# Editing a nanobody against a Luteimonas acetyltransferase

A tryptophan on a β-strand, with a helix alongside, is the landmark of this site on a GNAT superfamily N-acetyltransferase from an unclassified Luteimonas. All structures and binding effects described here are computed, and none is measured.

Target sequence: MPALEIVPLQWVIEDAGVLIGGLSAELYLGWLSIHVLWVDEAVRHRGFGTRLLRHAEDAARAQGAHAAFLDTFDWQALAFYRRHGYACFGTLDDFPPGHTRHFLRKSLVAVDAPP

Starting nanobody: QVQLVESGGGSVQAGGSLRLSCAASGNTPLLSIVGWFRQGPGKEREGVASIITFLDLTYYTDSVKGRFTISQDNAKNTIYLQMNSLKPEDTAMYFCAGSANTSRNSLDPSYYDYWGRGTQVTVSS

Backbone model:
Amino acid sequence: MPALEIVPLQWVIEDAGVLIGGLSAELYLGWLSIHVLWVDEAVRHRGFGTRLLRHAEDAARAQGAHAAFLDTFDWQALAFYRRHGYACFGTLDDFPPGHTRHFLRKSLVAVDAPP
Amino acid sequence: QVQLVESGGGSVQAGGSLRLSCAASGNTPLLSIVGWFRQGPGKEREGVASIITFLDLTYYTDSVKGRFTISQDNAKNTIYLQMNSLKPEDTAMYFCAGSANTSRNSLDPSYYDYWGRGTQVTVSS
């Protein structure tokens, strides 16, 4: 059985005492498992979600992660994750009824990057 | 772990300028926030400026706004504090500080895990 070390990763973005975003994840068995990514509506147009996601992926990569995964509901930011290279590998229909839960993954190692 | 090393301190006359540098070394730099703090003789340590590195989002204490600028060079993994229009009140030991696990743009030293040894800035009348 591989070593079962779980490394929590968390970023809270605070500007002048105001919380404007955050990301919560775990590094587990060479994967980054993203649980929460949110950015306050007032600053969403400034690209902070993209930068936060990229920073989390970079931090995970620096700690040996080769891939990331998450799940998201059809009413959440599915298009956002797809724009950032996450591909669907599974769905749960009617979870909850009338909605779909999507499971997405992304490789964190560049296939074309030189050694 | 991350090692922070300040440089660029020294003595200048009032009205002068200095540029402080903070270099991170050791492990791959994963700092999400870097701040500059200072401690004058007989005073408590106070926050001067901070930056959320991956957002390039800055914050300054009121007494330095318009005079000091925090900036970064990601290629060199270095954070700068450009200090212009220096006053005798700016005389202090200046510390670079950072954290990898928070991205709060804050001048509260309790949010910072890594600290440099400091560099002295002396501003004479």
């Amino acid at each position: 059985m591989p070593a079962l070390e779980i490394v929590p990763l968390q970023w809270v973005i605070e500007d002048a005492g105001v919380l404007i975003g955050g990301l919560s994840a775990e590094l587990y068995l060479g994967w980054l498992s993203i649980h929460v990514l949110w950015v306050d509506e007032a600053v969403r147009h400034r690209g902070f979600g993209t930068r936060l996601l990229r920073h989390a992926e970079d931090a995970a990569r620096a700690q040996g992660a080769h891939a990331a995964f998450l799940d998201t509901f059809d009413w959440q930011a599915l298009a956002f994750y797809r724009r950032h290279g996450y591909a669907c590998f599974g769905t749960l229909d009617d979870f909850p009824p009338g909605h779909t839960r999507h499971f997405l993954r992304k490789s964190l190692v560049a296939v074309d990057a030189p050694p | 772990q991350v090692q922070l090393v300040e440089s660029g301190g020294g003595s200048v006359q009032a009205g002068g300028s200095l540029r402080l540098s903070c270099a991170a070394s050791g492990n791959t730099p994963l700092l999400s926030i870097v701040g500059w703090f200072r401690q004058g003789p007989g005073k408590e340590r106070e926050g001067v400026a901070s930056i959320i590195t991956f957002l390039d989002l800055t914050y300054y204490t009121d007494s330095v706004k318009g005079r000091f600028t925090i900036s970064q060079d990601n290629a060199k993994n270095t954070i700068y504090l450009q200090m212009n229009s220096l006053k005798p009140e700016d005389t202090a030991m200046y510390f670079c500080a950072g954290s990898a696990n928070t991205s709060r743009n804050s001048l509260d030293p309790s949010y910072y895990d890594y600290w440099g040894r400091g560099t002295q800035v002396t501003v004479s009348s």

At the start, the binder's CDR1 loop lies against the target helix at H55, A59 and A62. CDR2 reaches both that helix and the strand residues I13 and D15, while CDR3 follows the strand from W11 to E14. Each mutant is made from the best design so far and compared with it. Edits are always in the binder, and the residues they contact are the target's.

1. F54→H/L57→E alters CDR2, where F54 rests on target R51, L52 and H55, and L57 on D15. When the pair is introduced, the predicted complex is far weaker. No reliable pose emerges. Histidine may be too polar for the helix face, and glutamate may repel D15, but the two effects cannot be separated.

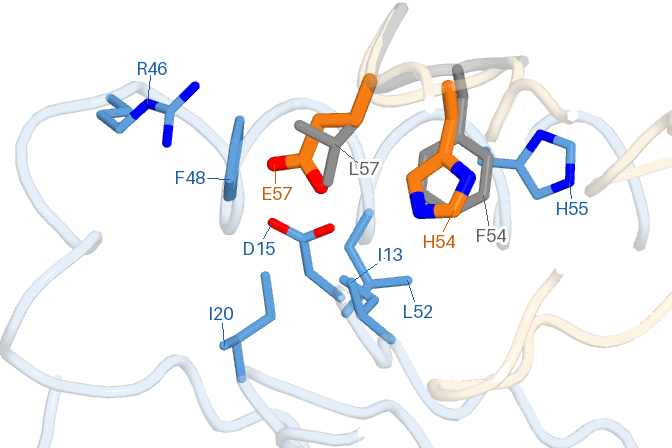
F54→H/L57→E laid onto the earlier pose near target D15, L52 and H55, with old side chains gray, new ones orange and target residues blue. The close-ups each come from a single predicted structure, whose polar contacts are dashed; the description keeps to bonds found in a majority of the models.

2. S32→F/Y111→T replaces a CDR1 serine lying against target H55 and a CDR3 tyrosine with no lasting contact. With these edits, predicted binding weakens sharply. F32 touches W11 and H55, and binder Y59 gains target E14, but CDR3 loses hydrogen bonds to V12. The bulky ring may shift the binder along the strand.

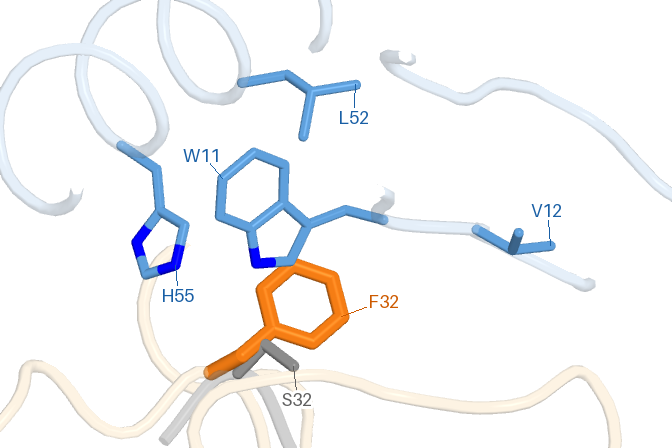
S32→F with target W11, V12, L52 and H55.

3. N105→L changes a CDR3 residue whose backbone pairs with that of target E14. The prediction classes this mutant as affinity-reducing. Leucine only grazes E14, and binder R104 loses its backbone bond to V12. Asparagine probably supports a loop shape that suits the strand.

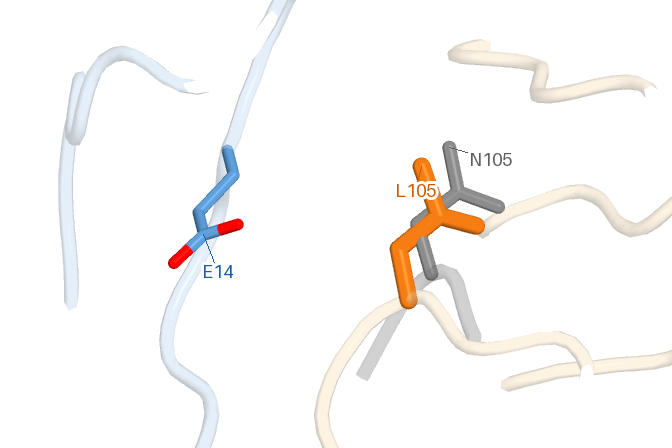
N105→L beside target E14, with the old binder laid onto the new pose.

4. A100→V enlarges a CDR3 residue that just brushes target W11. The computed outcome, against the best design so far, is a gain, and the edit is kept. The V100 backbone hydrogen-bonds to W11. Binder Y59 and N101 gain bonds to the target backbone at E14 and Q10, while binder S103 and R104 lose theirs to V12. The branched side chain seems to reseat the loop without adding packing of its own.

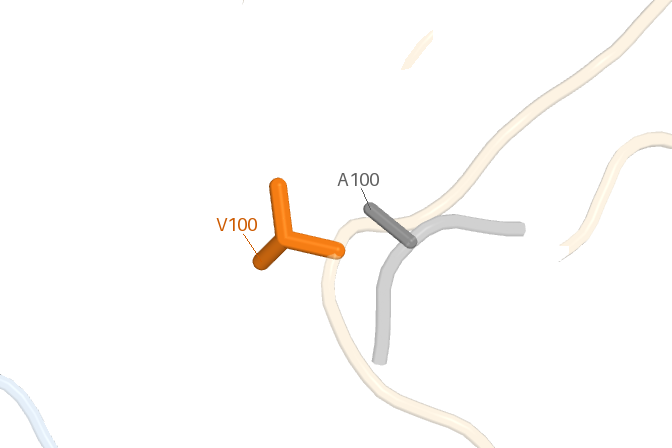
A100→V, with no target residue near enough to be drawn.

5. L55→T shortens the CDR2 leucine nestled against target I13, F48 and R51. Once it is made, the modelled interaction is severely undermined. Threonine still meets I13 and F48, but trades packing on R51 for a backbone hydrogen bond, and the new bonds from binder Y59 and N101 disappear. This greasy patch apparently needs a longer, nonpolar side chain.

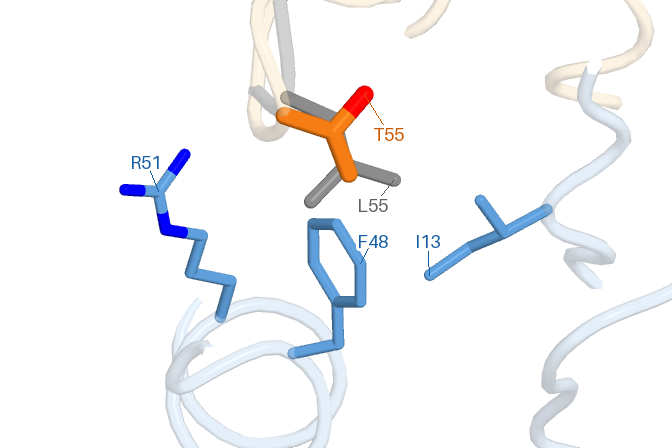
L55→T with target I13, F48 and R51.

6. T102→G/R104→K alters CDR3, where T102 bonds to the backbone of target Q10 and V12 and leans on W11, and R104 touches L19. As I read the prediction, this is a large loss for binding. G102 retains only the Q10 bond, and K104 lies on V12. Glycine likely uncovers W11 and loosens the loop, though lysine may contribute.

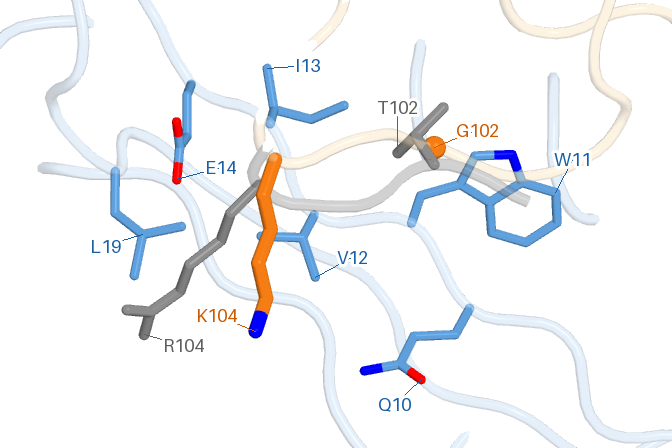
T102→G/R104→K with target Q10 through E14 and L19.

7. S32→D/R104→Q replaces the serine that now hydrogen-bonds to target W11 and H55, and the arginine on L19. When both are introduced, the modelled complex is much weaker. D32 keeps the serine's contacts, Q104 only skims the target, and binder L30 and F54 lose some helix packing. Burying a charge at position 32 is one plausible cost.

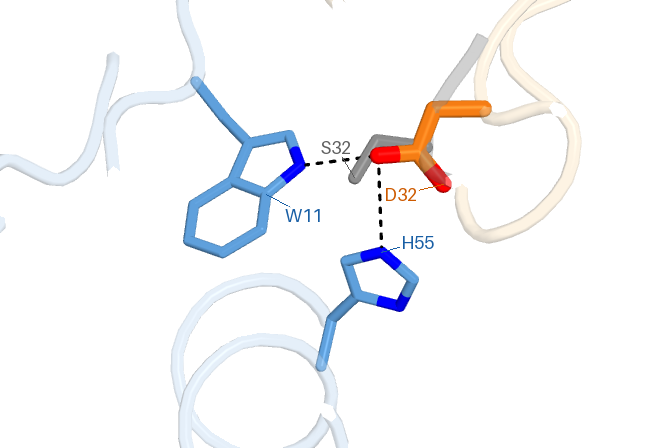
S32→D with target W11 and H55.

8. T102→V/Y111→K changes the threonine on target Q10, W11 and V12, and the tyrosine that has no steady partner. With these edits, predicted binding improves, and both carry forward. V102 pairs backbone to backbone with both Q10 and V12 while still covering W11, and K111 stays clear of the target. Valine favors strand geometry, which makes it the likelier contributor, but neither edit is tested alone.

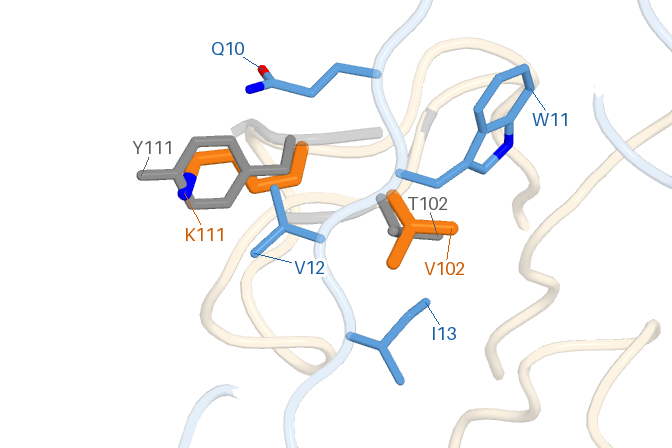
T102→V/Y111→K with target Q10, W11, V12 and I13.

9. L30→I/V100→K edits the CDR1 leucine on target H55, D58 and A59, and the valine bonded to W11. The mutant is classed as roughly affinity-neutral in the prediction and is not kept. I30 sits on D58 and A62. K100 preserves the W11 bond, presumably because that bond uses the backbone.

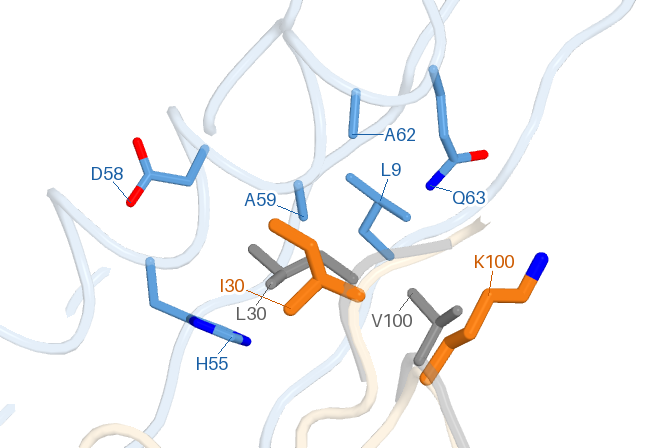
L30→I/V100→K with target L9, H55, D58, A59, A62 and Q63.

10. S32→H puts a ring in place of the serine bonded to target W11 and H55. Relative to the best design so far, the predicted outcome is a large loss. No dependable pose is found. Together with the phenylalanine and aspartate mutants, this suggests that the spot suits a small, uncharged side chain.

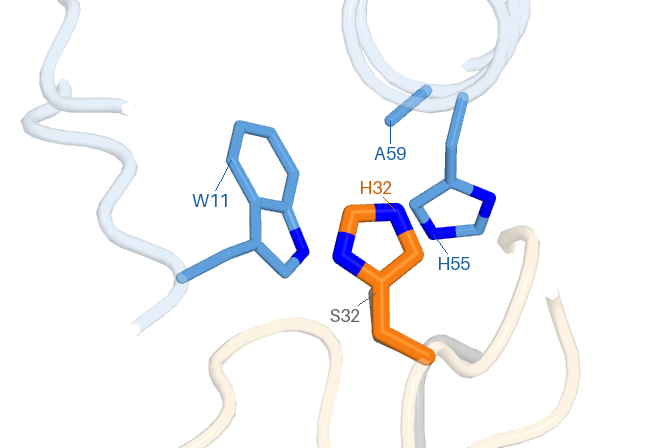
S32→H laid onto the earlier pose, with target W11, H55 and A59.

11. L30→F/N101→H changes the leucine on target H55, D58 and A59, and the CDR3 asparagine bonded to the Q10 backbone. Once these edits are made, the computed interaction is badly undermined. F30 lies on D58, A59 and A62, while H101 hardly reaches Q10 or W11. The missing hydrogen bond, the larger side chain on the helix, or both could be responsible.

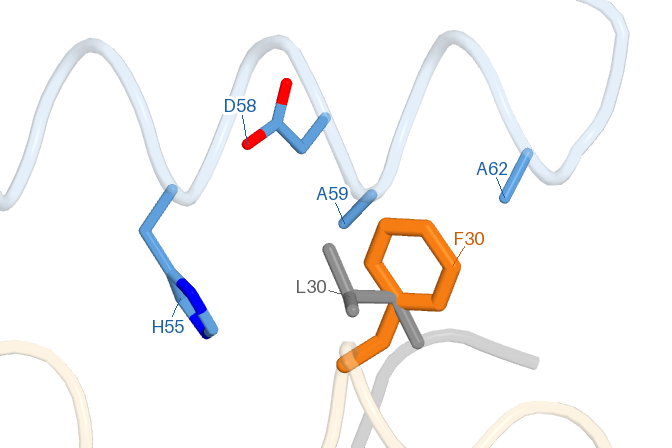
L30→F with target H55, D58, A59 and A62.

12. R104→F removes an arginine that now forms a salt bridge with target E14, touches L19 and bonds to the G17 backbone. With this edit, predicted binding holds about steady, so arginine stays. Phenylalanine spreads over V12, E14, G17 and L19, and that packing may offset the lost polar contacts.

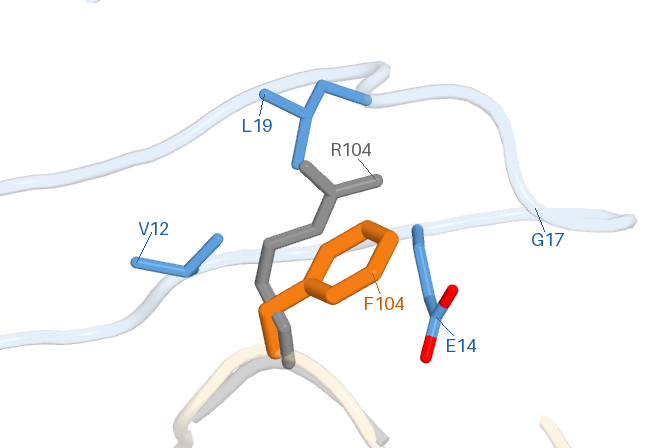
R104→F with target V12, E14, G17 and L19.

13. P29→A/L30→I changes a CDR1 proline with no stable contact and the leucine on target H55, D58 and A59. The prediction classes this mutant as affinity-enhancing, and both edits are kept. A29 lightly brushes the helix, I30 moves to A62 and Q63, and binder N27 and L31 gain hydrogen bonds to A62 and H55, respectively. Since I30 brings no gain alongside K100, removing proline may be what lets the loop settle, alone or with isoleucine's help.

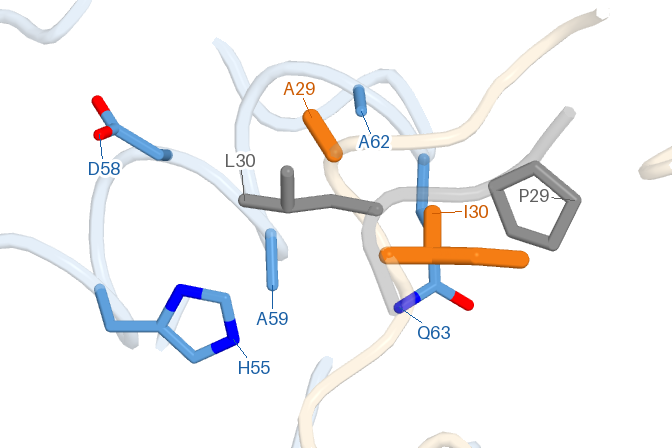
P29→A/L30→I with target H55, D58, A59, A62 and Q63.

14. S103→G/R104→P replaces a CDR3 serine that grazes target V12 and the arginine now lying on V12 and salt-bridged to E14. To my eye, the prediction is close to a non-event for binding, and neither edit is adopted. G103 still grazes V12, and P104 rests on it. Again the salt bridge appears dispensable.

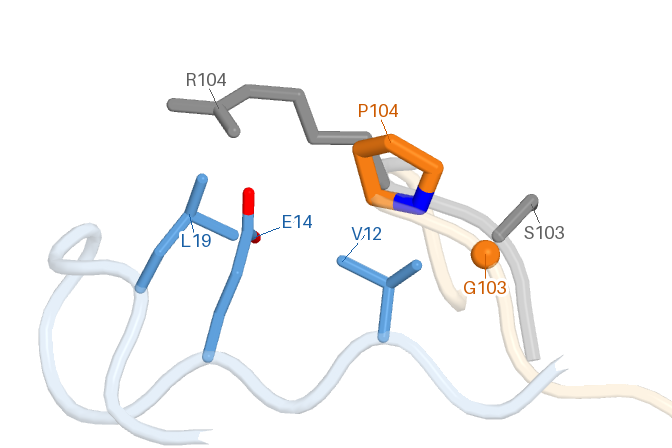
S103→G/R104→P with target V12, E14 and L19.

15. V100→N makes the residue whose backbone bonds to target W11 polar. When it is introduced, the predicted complex is about as tight as before, and valine stays. N100 makes only glancing contact with W11 and Q63, and binder L31, L55 and N101 each lose some contact. The contacts do not explain why this costs so little.

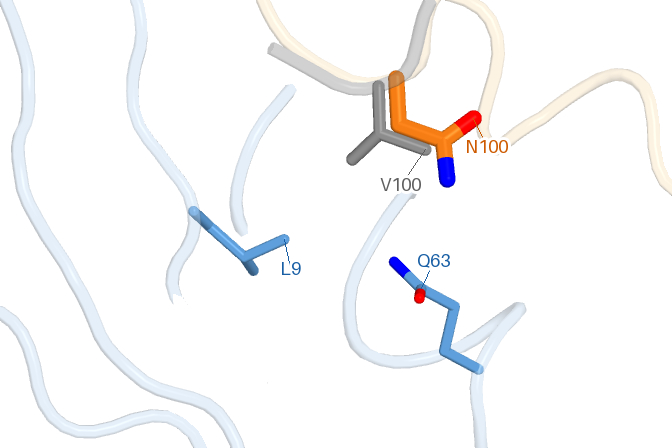
V100→N with target L9 and Q63.

16. I30→F/Y59→R changes the isoleucine on target A62 and Q63, and the CDR2 tyrosine that lies against E14 and bonds to its backbone. With this pair, modelled binding weakens. F30 touches A59 and Q63, while R59 scarcely meets E14 despite their opposite charges. Tyrosine's fit may matter more than charge, although phenylalanine could share the blame.

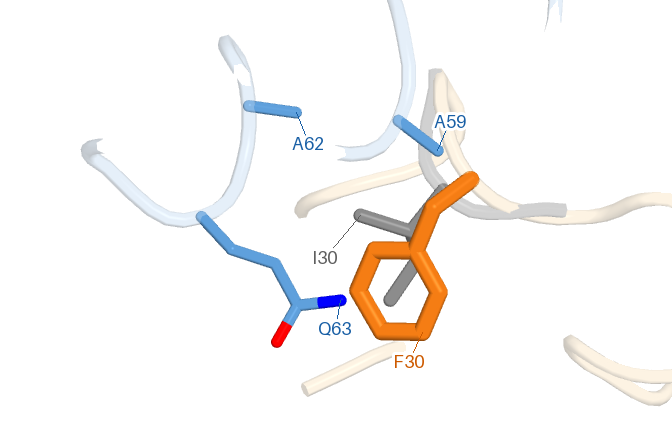
I30→F with target A59, A62 and Q63.

17. L31→F/L55→D edits the CDR1 leucine whose backbone bonds to target H55, and the CDR2 leucine on I13, F48, R51 and L52. The computed classification is strongly affinity-reducing. The mutant has no trustworthy pose. A charge in the hydrophobic patch is the likely problem, in line with the threonine result, but the effect of F31 is unresolved.

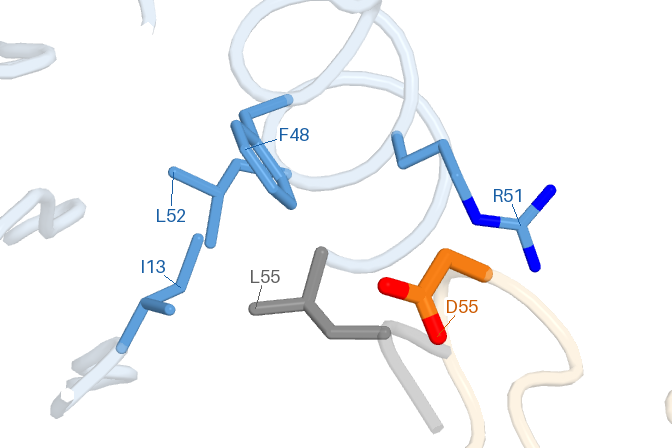
L55→D with target I13, F48, R51 and L52.

18. V100→S/V102→I changes the valine bonded to target W11 and the valine that pairs with Q10 and V12 while covering W11 and I13. Against the best design so far, the predicted outcome is essentially a wash, and both valines stay. The backbone bonds persist, and I102 still covers W11, though not I13. Either branched, nonpolar residue seems able to support the strand pairing at 102.

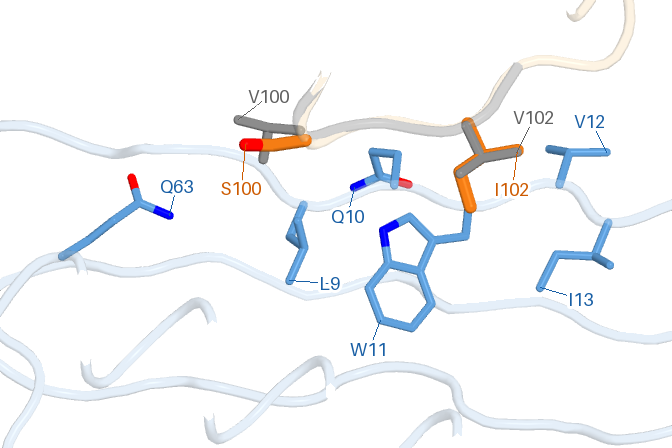
V100→S/V102→I with target L9 through I13 and Q63.

The best design overall is mutant 13, which carries P29→A/L30→I/A100→V/T102→V/Y111→K. It is predicted to bind far better than the start, and its interface is modelled with confidence.

Final sequence: QVQLVESGGGSVQAGGSLRLSCAASGNTAILSIVGWFRQGPGKEREGVASIITFLDLTYYTDSVKGRFTISQDNAKNTIYLQMNSLKPEDTAMYFCAGSVNVSRNSLDPSKYDYWGRGTQVTVSS

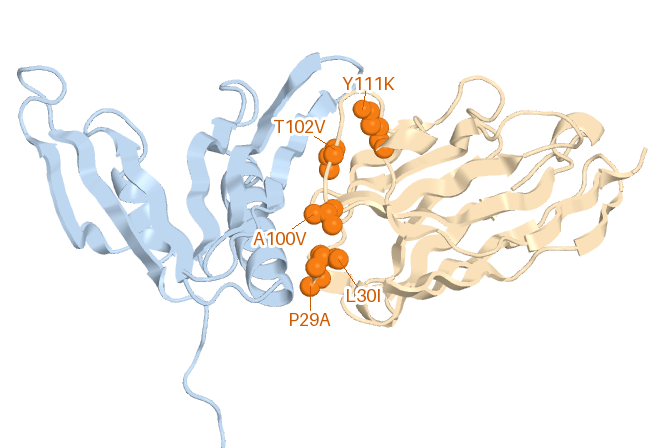
The whole final complex, with the target pale blue, the binder pale orange and side chains that differ from the start as orange spheres.

The predictions favor a binder that holds the target's strand and helix together. On the strand, they favor a branched, nonpolar residue at binder position 102, covering target W11 and pairing with the backbone of Q10 and V12. Binder N101 and Y59 add hydrogen bonds on either side, and asparagine does better than leucine at 105. Valine beats alanine at 100, although several polar residues are tolerated there, and 104 does not need its salt bridge.

On the helix, they favor hydrophobic binder residues at 54 and 55, with phenylalanine against target W11, R51, L52 and H55, and leucine against I13, F48, R51 and L52. CDR1 does best with a small, neutral serine at 32 and with alanine and isoleucine together at 29 and 30. The clearest things to avoid are a polar residue at 55 and a ring at 32. Paired edits also argue, less directly, against charge at 32, glycine at 102, phenylalanine at 30, and making 54 and 57 polar together.